Interviewer: The target is a CENP-V/GFA domain-containing protein from Sulfitobacter, or possibly one domain of it: MTDLPFSCRCGQVKGTLHDARPDTGTHVRCFCSSCRAAMIHTGDPDPGDQGVTLFQTTPDKISFQHGQDRLAVFSFGPKNILRWQASCCNAALFTTLRDPKIPLAALLTRRMADAAAVGPVKAQAFVPQPDGTRQHQGRMALFGSVLWRGLIARLTGRWKNTPFFDIKTRMPTAPVKVLPQEIRRNLIG

The starting design is a 65-residue minibinder: NRLLIILLLALLIDFVEDIKDEVKAFFSDDDGDDDDDDDGDEYRQMSDEFDEFENELEDELEKLR

In silico complex, binder last:
């Protein structure tokens, strides 16, 4: 059982991923254009064709020791996935869906103090193919384990233990900055 | 226990439906975005993958009946 520190780029936002082991979440590499755009938008190097690695978990595993009030959120459209960042340095930290009863949260592994603790990548999403299509690899880990974890968190009530949403209102804890569509397009061409 | 497994599969199918509804909104034209955009294809692909997974769950549920 390992509590794994994470931080923003400048150190003003710091927290803990609780119980960080290879089997308590899903280590994913995602090649989708939205993940790439989010890295560029938030000031990280463009990952190009290398993808973005995340550890998919549930929100009850995430706590903050410092700087939670600096947590900000944006999306690339009015109904798109929520992308949480540190307002102090703009570093991207997490992604979540908009409904807190779907208790899925993914932490960027580049923000972890020791990403080795979550083990090897088990699944890859939107992997480019020579014919121009995109395929997923590790489909059972990508869908089965993630969905089962989320369902259990919903059924046990752990979804309510979240740093991302006010459970009474079911709204995000920060105002969502919805970015114009053309910004995403311009970030990745 | 067969009945418990059937219940959990049904609940998982319902959970997948909730996720599909949210993912569908990501690429939906309903929010005033009428651009057939590049990331709409990715979200549509993800929605299709959830459809396929749900069908597999329904098939497993049918086997238990």
């Amino acid at each position: 059982m390992t509590d794994l520190p994470f931080s923003c780029r400048c150190g003003q936002v710091k927290g803990t991923l609780h119980d960080a082991r290879p089997d308590t979440g899903t280590h994913v590499r995602c090649f989708c254009s939205s993940c790439r755009a989010a890295m560029i938008h938030t000031g990280d190097p463009d990952p190009g064709d290398q993808g973005v690695t995340l550890f998919q978990t549930t929100p009850d595993k995430i706590s903050f020791q410092h700087g939670q009030d600096r947590l900000a959120v944006f999306s690339f459209g009015p109904k798109n996935i929520l992308r949480w960042q540190a307002s102090c340095c703009n570093a991207a930290l997490f992604t979540t869906l908009r409904d807190p009863k779907i208790p899925l949260a993914a932490l960027l592994t580049r923000r972890m103090a020791d990403a080795a603790a979550v083990g090897p990548v088990k699944a890859q999403a939107f992997v480019p193919q020579p014919d121009g299509t995109r395929q997923h690899q590790g489909r059972m880990a990508l869908f089965g384990s993630v969905l089962w974890r989320g369902l259990i968190a919903r059924l046990t009530g752990r979804w309510k233990n979240t740093p991302f949403f006010d459970i009474k209102t079911r709204m995000p804890t920060a105002p969502v900055k919805v970015l114009p569509q053309e910004i995403r397009r311009n970030l990745i061409g | 226990n067969r009945l418990l497994i059937i219940l959990l599969l049904a609940l998982l199918i319902d959970f997948v439906e909730d996720i599909k509804d949210e993912v569908k909104a990501f690429f939906s034209d309903d929010d005033g975005d009428d651009d057939d955009d590049d990331d709409g294809d990715e979200y549509r692909q993800m929605s299709d993958e959830f459809d396929e997974f749900e069908n597999e769950l329904e098939d497993e549920l049918e086997k238990l009946r």

How does it sit?

Designer: It has two helices joined by an acidic loop. The first lays L8, L11, L12 and F15 against the target's helix from L147 to L155. The second covers the target's F126 and F143, with salt bridges to R139 and R184. All structures and outcomes here are computed rather than measured, with binding changes reflecting how a structure prediction model rates each variant's interface.

Interviewer: What happens with F15L, E22G and F50Y?

Designer: F15 nestles among the target's I102, P103, L147, G150, L151 and R154. E22 hydrogen-bonds to the target backbone at R98 and D99, and F50 lies against F143 and L147. This mutant ranks far lower, with no reliable pose. A smaller side chain, a helix-weakening glycine and a hydroxyl on a greasy surface could each contribute.

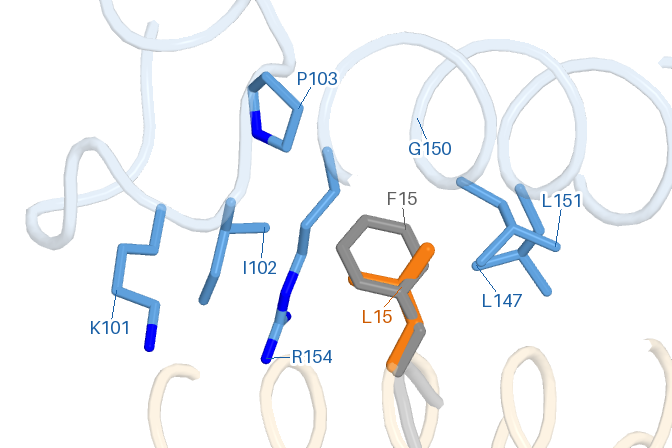
F15L beside the target's I102, P103, L147, L151 and R154, with the old side chain gray, the new one orange and target residues blue. The close-ups each come from a single predicted structure, whose polar contacts are dashed; the text follows the consensus of the predictions, so the two can differ.

Interviewer: How about E22Q with F26A?

Designer: Besides its hydrogen bonds, E22 touches the target's L97 and R98, while F26 rests on K79 and N80. Predicted affinity increases, making this the current lead. Q22 keeps the bond to R98's backbone, and A26 still reaches N80. Removing a negative charge near the target's D99 may help, as may shedding bulk, but the two effects can't be separated.

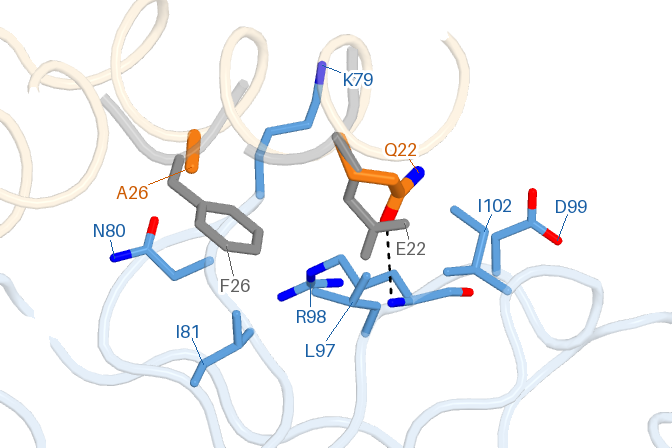
E22Q and F26A with the target's K79, N80, R98 and D99.

Interviewer: And F15E, D18H and Q22Y on that lead?

Designer: F15 fills its pocket, D18 forms a salt bridge with the target's R154, and Q22 bonds to R98's backbone. Predicted affinity decreases sharply, and the model cannot place the binder with confidence. Burying a charge in a largely hydrophobic pocket while giving up the neighboring salt bridge is a plausible cause.

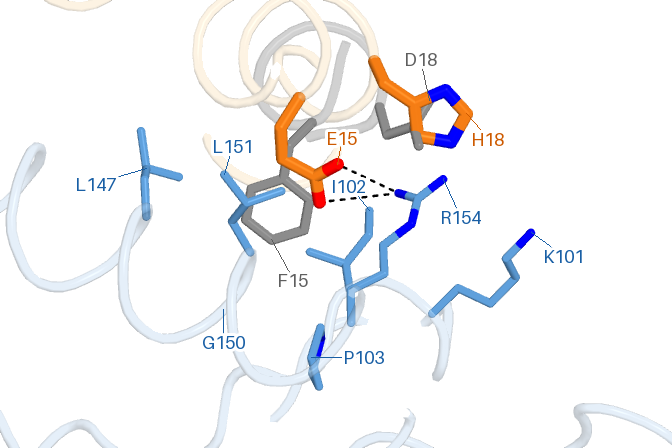
F15E and D18H near the target's I102, P103, L151 and R154.

Interviewer: What do L11M and E52Q do?

Designer: L11 leans on the target's L151 and L155, and E52 only grazes R139. The ranking is essentially unchanged, so the lead stays. Both replacements keep those contacts, suggesting that methionine can stand in for leucine here.

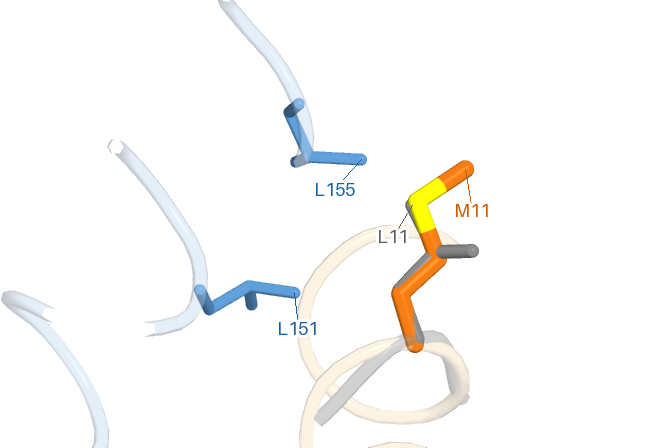
L11M against the target's L151 and L155.

Interviewer: What about F15L, Y43F and Q45M?

Designer: Apart from F15 in its pocket, Y43 touches the target's N80 and I81 and hydrogen-bonds to I81's backbone. Q45 touches F126 and bonds to R134's backbone. The mutant ranks lower. L15 holds only the target's L147, G150 and L151, and both hydrogen bonds disappear, although M45 spreads across R134 to H136. That extra packing apparently cannot repay the losses.

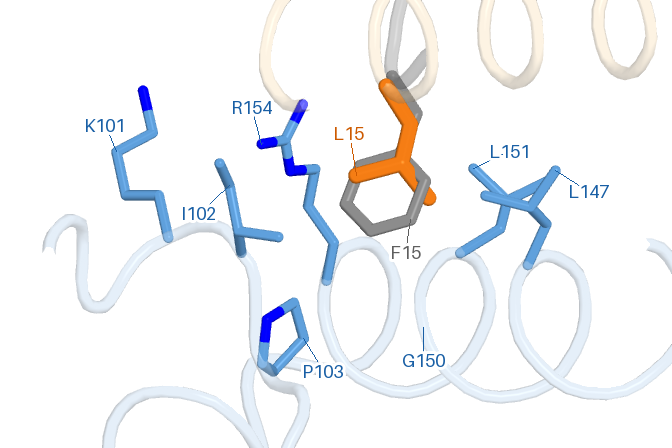
F15L among the target's I102, P103, L147, G150, L151 and R154.

Interviewer: Suppose the substitutions are L11V, E42K and F53R.

Designer: L11 covers the target's L151 and L155, and F53 covers F143 and L147. E42 sits against C32, S33 and F126, hydrogen-bonding to S33's side chain and backbone. The result ranks far lower, without a dependable pose. Lysine cannot accept hydrogen bonds as glutamate does, and arginine brings charge to a hydrophobic patch, so either may be costly, as may the shorter valine.

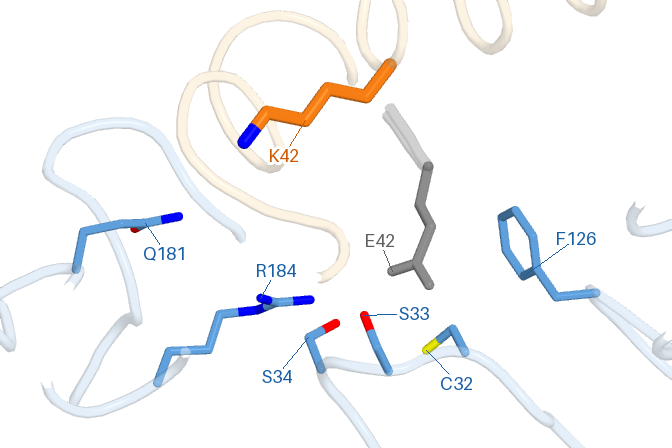
E42K laid onto the earlier design's pose, near the target's C32, S33, S34 and F126.

Interviewer: How does the lead respond to L8M, K24R and D38P?

Designer: L8 touches the target's W148, K24 has no lasting contact, and D38, in the loop, brushes R184. Predicted affinity increases, and this mutant becomes the current lead. M8 reaches the target's L155 as well as W148, P38 settles against Q181, R184 and R185, and R24 stays free. E42 gains a bond to S34's backbone, while the binder's D39 loses hydrogen bonds to S34 and N80. Wider packing and a stiffer loop could explain the gain, though no substitution is isolated.

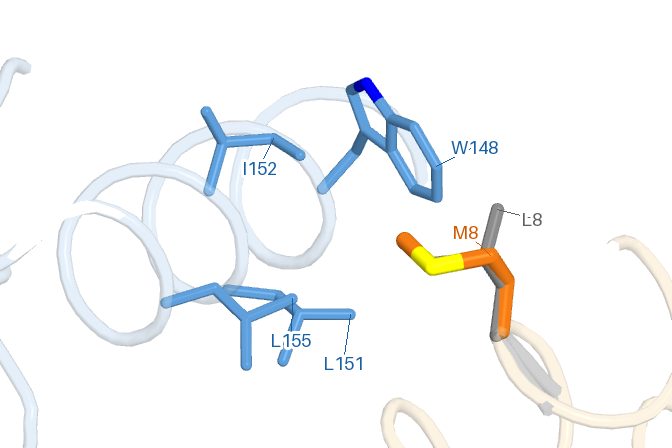
L8M beside the target's W148, L151, I152 and L155.

Interviewer: What comes of F15L with D30A and D31A?

Designer: F15 spans its pocket, while neither loop aspartate holds the target steadily. Predicted affinity decreases greatly. L15 loses the target's I102, P103 and R154, A30 skims Q181 and R185, and A31 stays free. The binder's D18 also ends up near the target's like-charged D99. An underfilled pocket is the likeliest cause, though the loop changes may add to it.

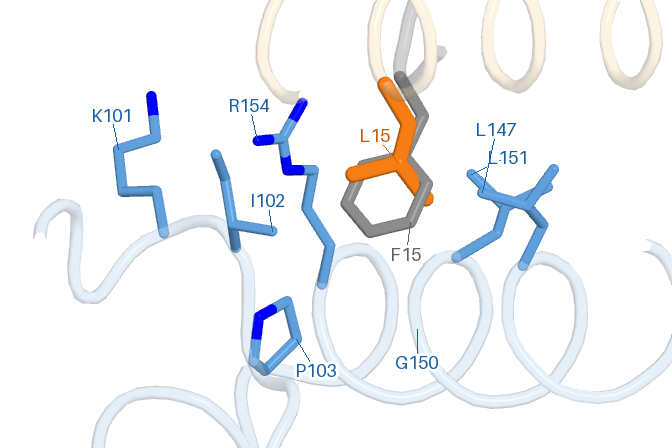
F15L with the target's I102, P103, L147, L151 and R154.

Interviewer: And F15D, Q45D and M46W?

Designer: Along with F15's pocket, these involve Q45, bonded to the target's R134 backbone, and M46, lying on F126 and F143. This one ranks far lower, and no convincing pose emerges. Aspartate is short and charged, probably a poor match for the pocket, and tryptophan may crowd the target's phenylalanines.

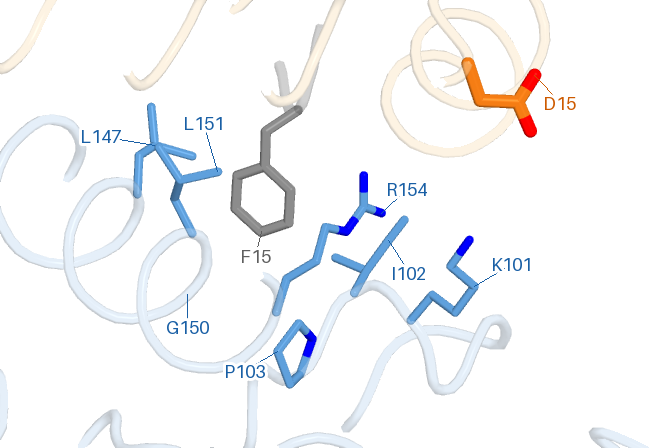
F15D laid onto the earlier design's pose, among the target's I102, P103, L147, L151 and R154.

Interviewer: What if F15L is paired with L11I?

Designer: F15 bridges the target's I102 and P103 to its helix, and L11 meets L151 and L155. The pair ranks lower. I11 keeps those contacts, but L15 loses P103 and L151. Leucine seems too small to reach every wall of the pocket at once, which fits the other F15L mutants.

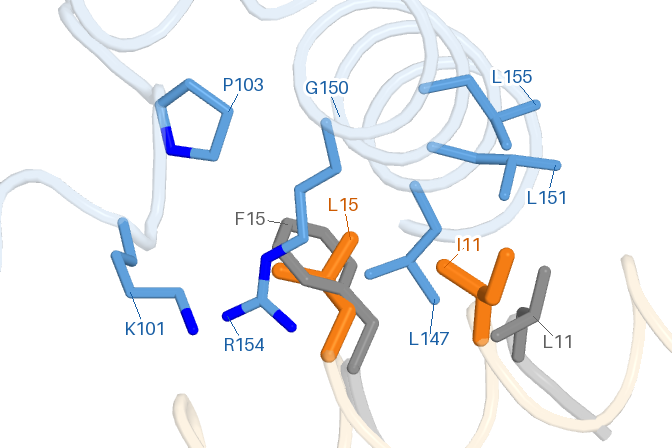
F15L and L11I near the target's P103, L147, L151, R154 and L155.

Interviewer: How do E49A and N55K fare?

Designer: E49 touches the target's H136 and F143 and forms a salt bridge with R139, whereas N55 has no regular partner. Predicted affinity holds about steady, and the lead is retained. A49 keeps only F143, and K55 remains unengaged. The bridge appears dispensable, perhaps because the binder's E56 also pairs with R139.

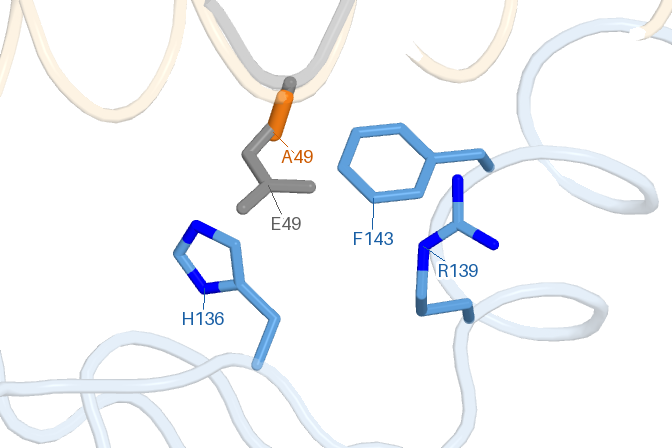
E49A beside the target's H136, R139 and F143.

Interviewer: What about L12M, D37G and F53I?

Designer: L12 rests on the target's L147 and L151, D37 lightly touches N80 and Q181, and F53 lies on F143 and L147. The mutant ranks about level with the lead and isn't adopted. M12 adds the target's W148, G37 grazes G189, and I53 keeps the ring's partners. Positions 12 and 53 seem to accept other hydrophobic side chains.

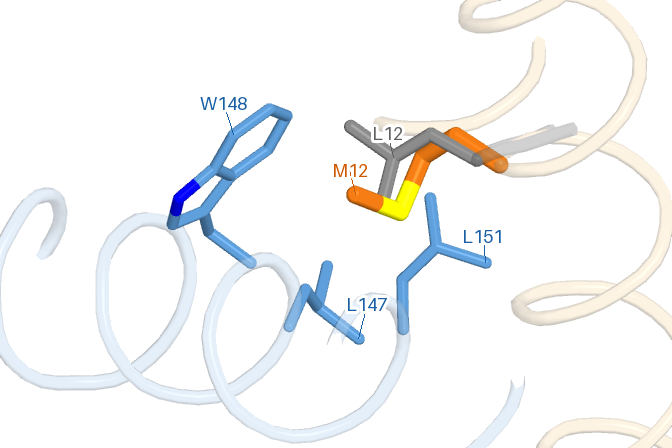
L12M against the target's L147, W148 and L151.

Interviewer: And M8K, L12P and E42P?

Designer: M8 and L12 cover the target's hydrophobic stretch from L147 to L155, and E42 hydrogen-bonds to S33 and S34. Predicted affinity decreases steeply, leaving no trustworthy pose. A proline within each helix probably distorts the binder, besides removing E42's bonds, and lysine is unlikely to suit the greasy surface.

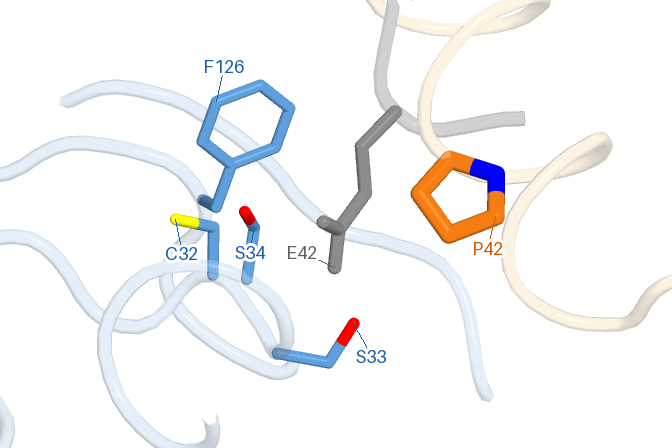
E42P laid onto the earlier design's pose, near the target's C32, S33, S34 and F126.

Interviewer: What do D30A and G32E change?

Designer: Both loop positions lack a stable target contact. The ranking hardly moves, so the lead stands. The new residues are equally unattached, though E42's bond to the target's S34 lapses. This suggests D30A was not the main trouble when it accompanied F15L.

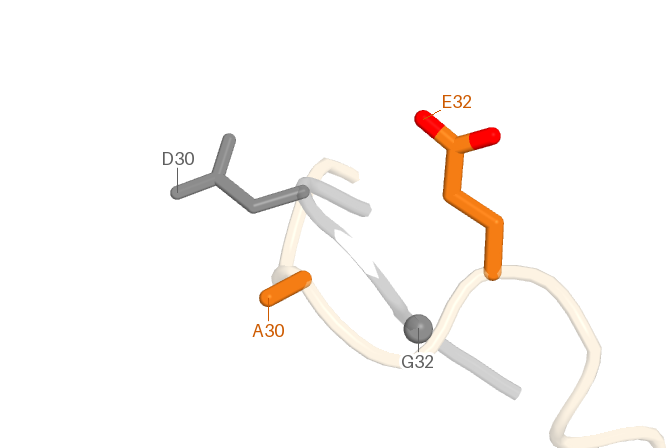
D30A and G32E, with no target residue close enough to be drawn.

Interviewer: And A25G with S28K?

Designer: A25 touches the target's K79, and S28 has no persistent contact. Predicted affinity is much the same, and the lead is kept. G25 only brushes K79, and K28 finds no partner, so this edge probably contributes little.

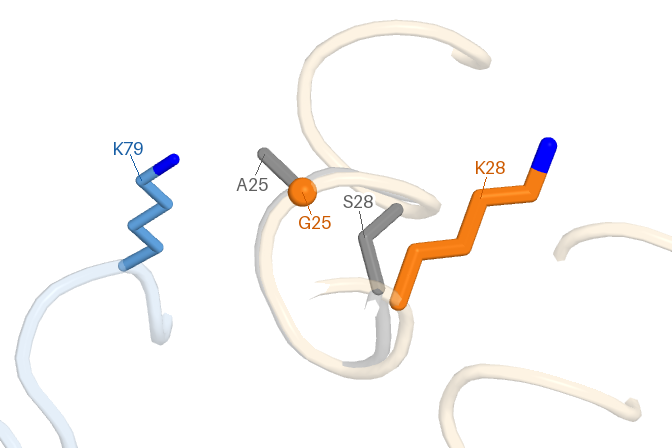
A25G and S28K near the target's K79.

Interviewer: Which design comes out best overall?

Designer: The one carrying L8M, E22Q, K24R, F26A and D38P. It ranks far higher than the start, with a confidently predicted interface: NRLLIILMLALLIDFVEDIKDQVRAAFSDDDGDDDDDPDGDEYRQMSDEFDEFENELEDELEKLR

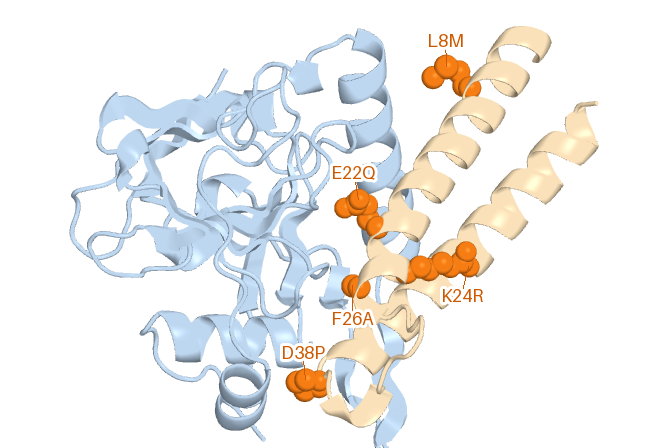
The whole final complex, with the target pale blue, the binder pale orange and side chains that differ from the start as orange spheres.

Interviewer: What does this target want from a binder?

Designer: The predictions favor phenylalanine at binder position 15, filling the pocket between the target's I102, P103 and nearby helix. Every mutant replacing it ranks lower, though always alongside other substitutions. They also favor hydrophobic side chains at 8, 11, 12, 46, 50 and 53, with some freedom of shape at 11, 12 and 53.

Around that core, the best design keeps D18 for the target's R154, E42 for S33, and Y43 and Q45 for backbone hydrogen bonds. Q22 with A26, and M8 with R24 and P38, are favored as groups. Binder positions 25, 28, 30, 32, 49, 52 and 55 look tolerant. The predictions argue against shrinking F15, putting charge on the hydrophobic face, stripping those hydrogen bonds, or placing proline inside a helix.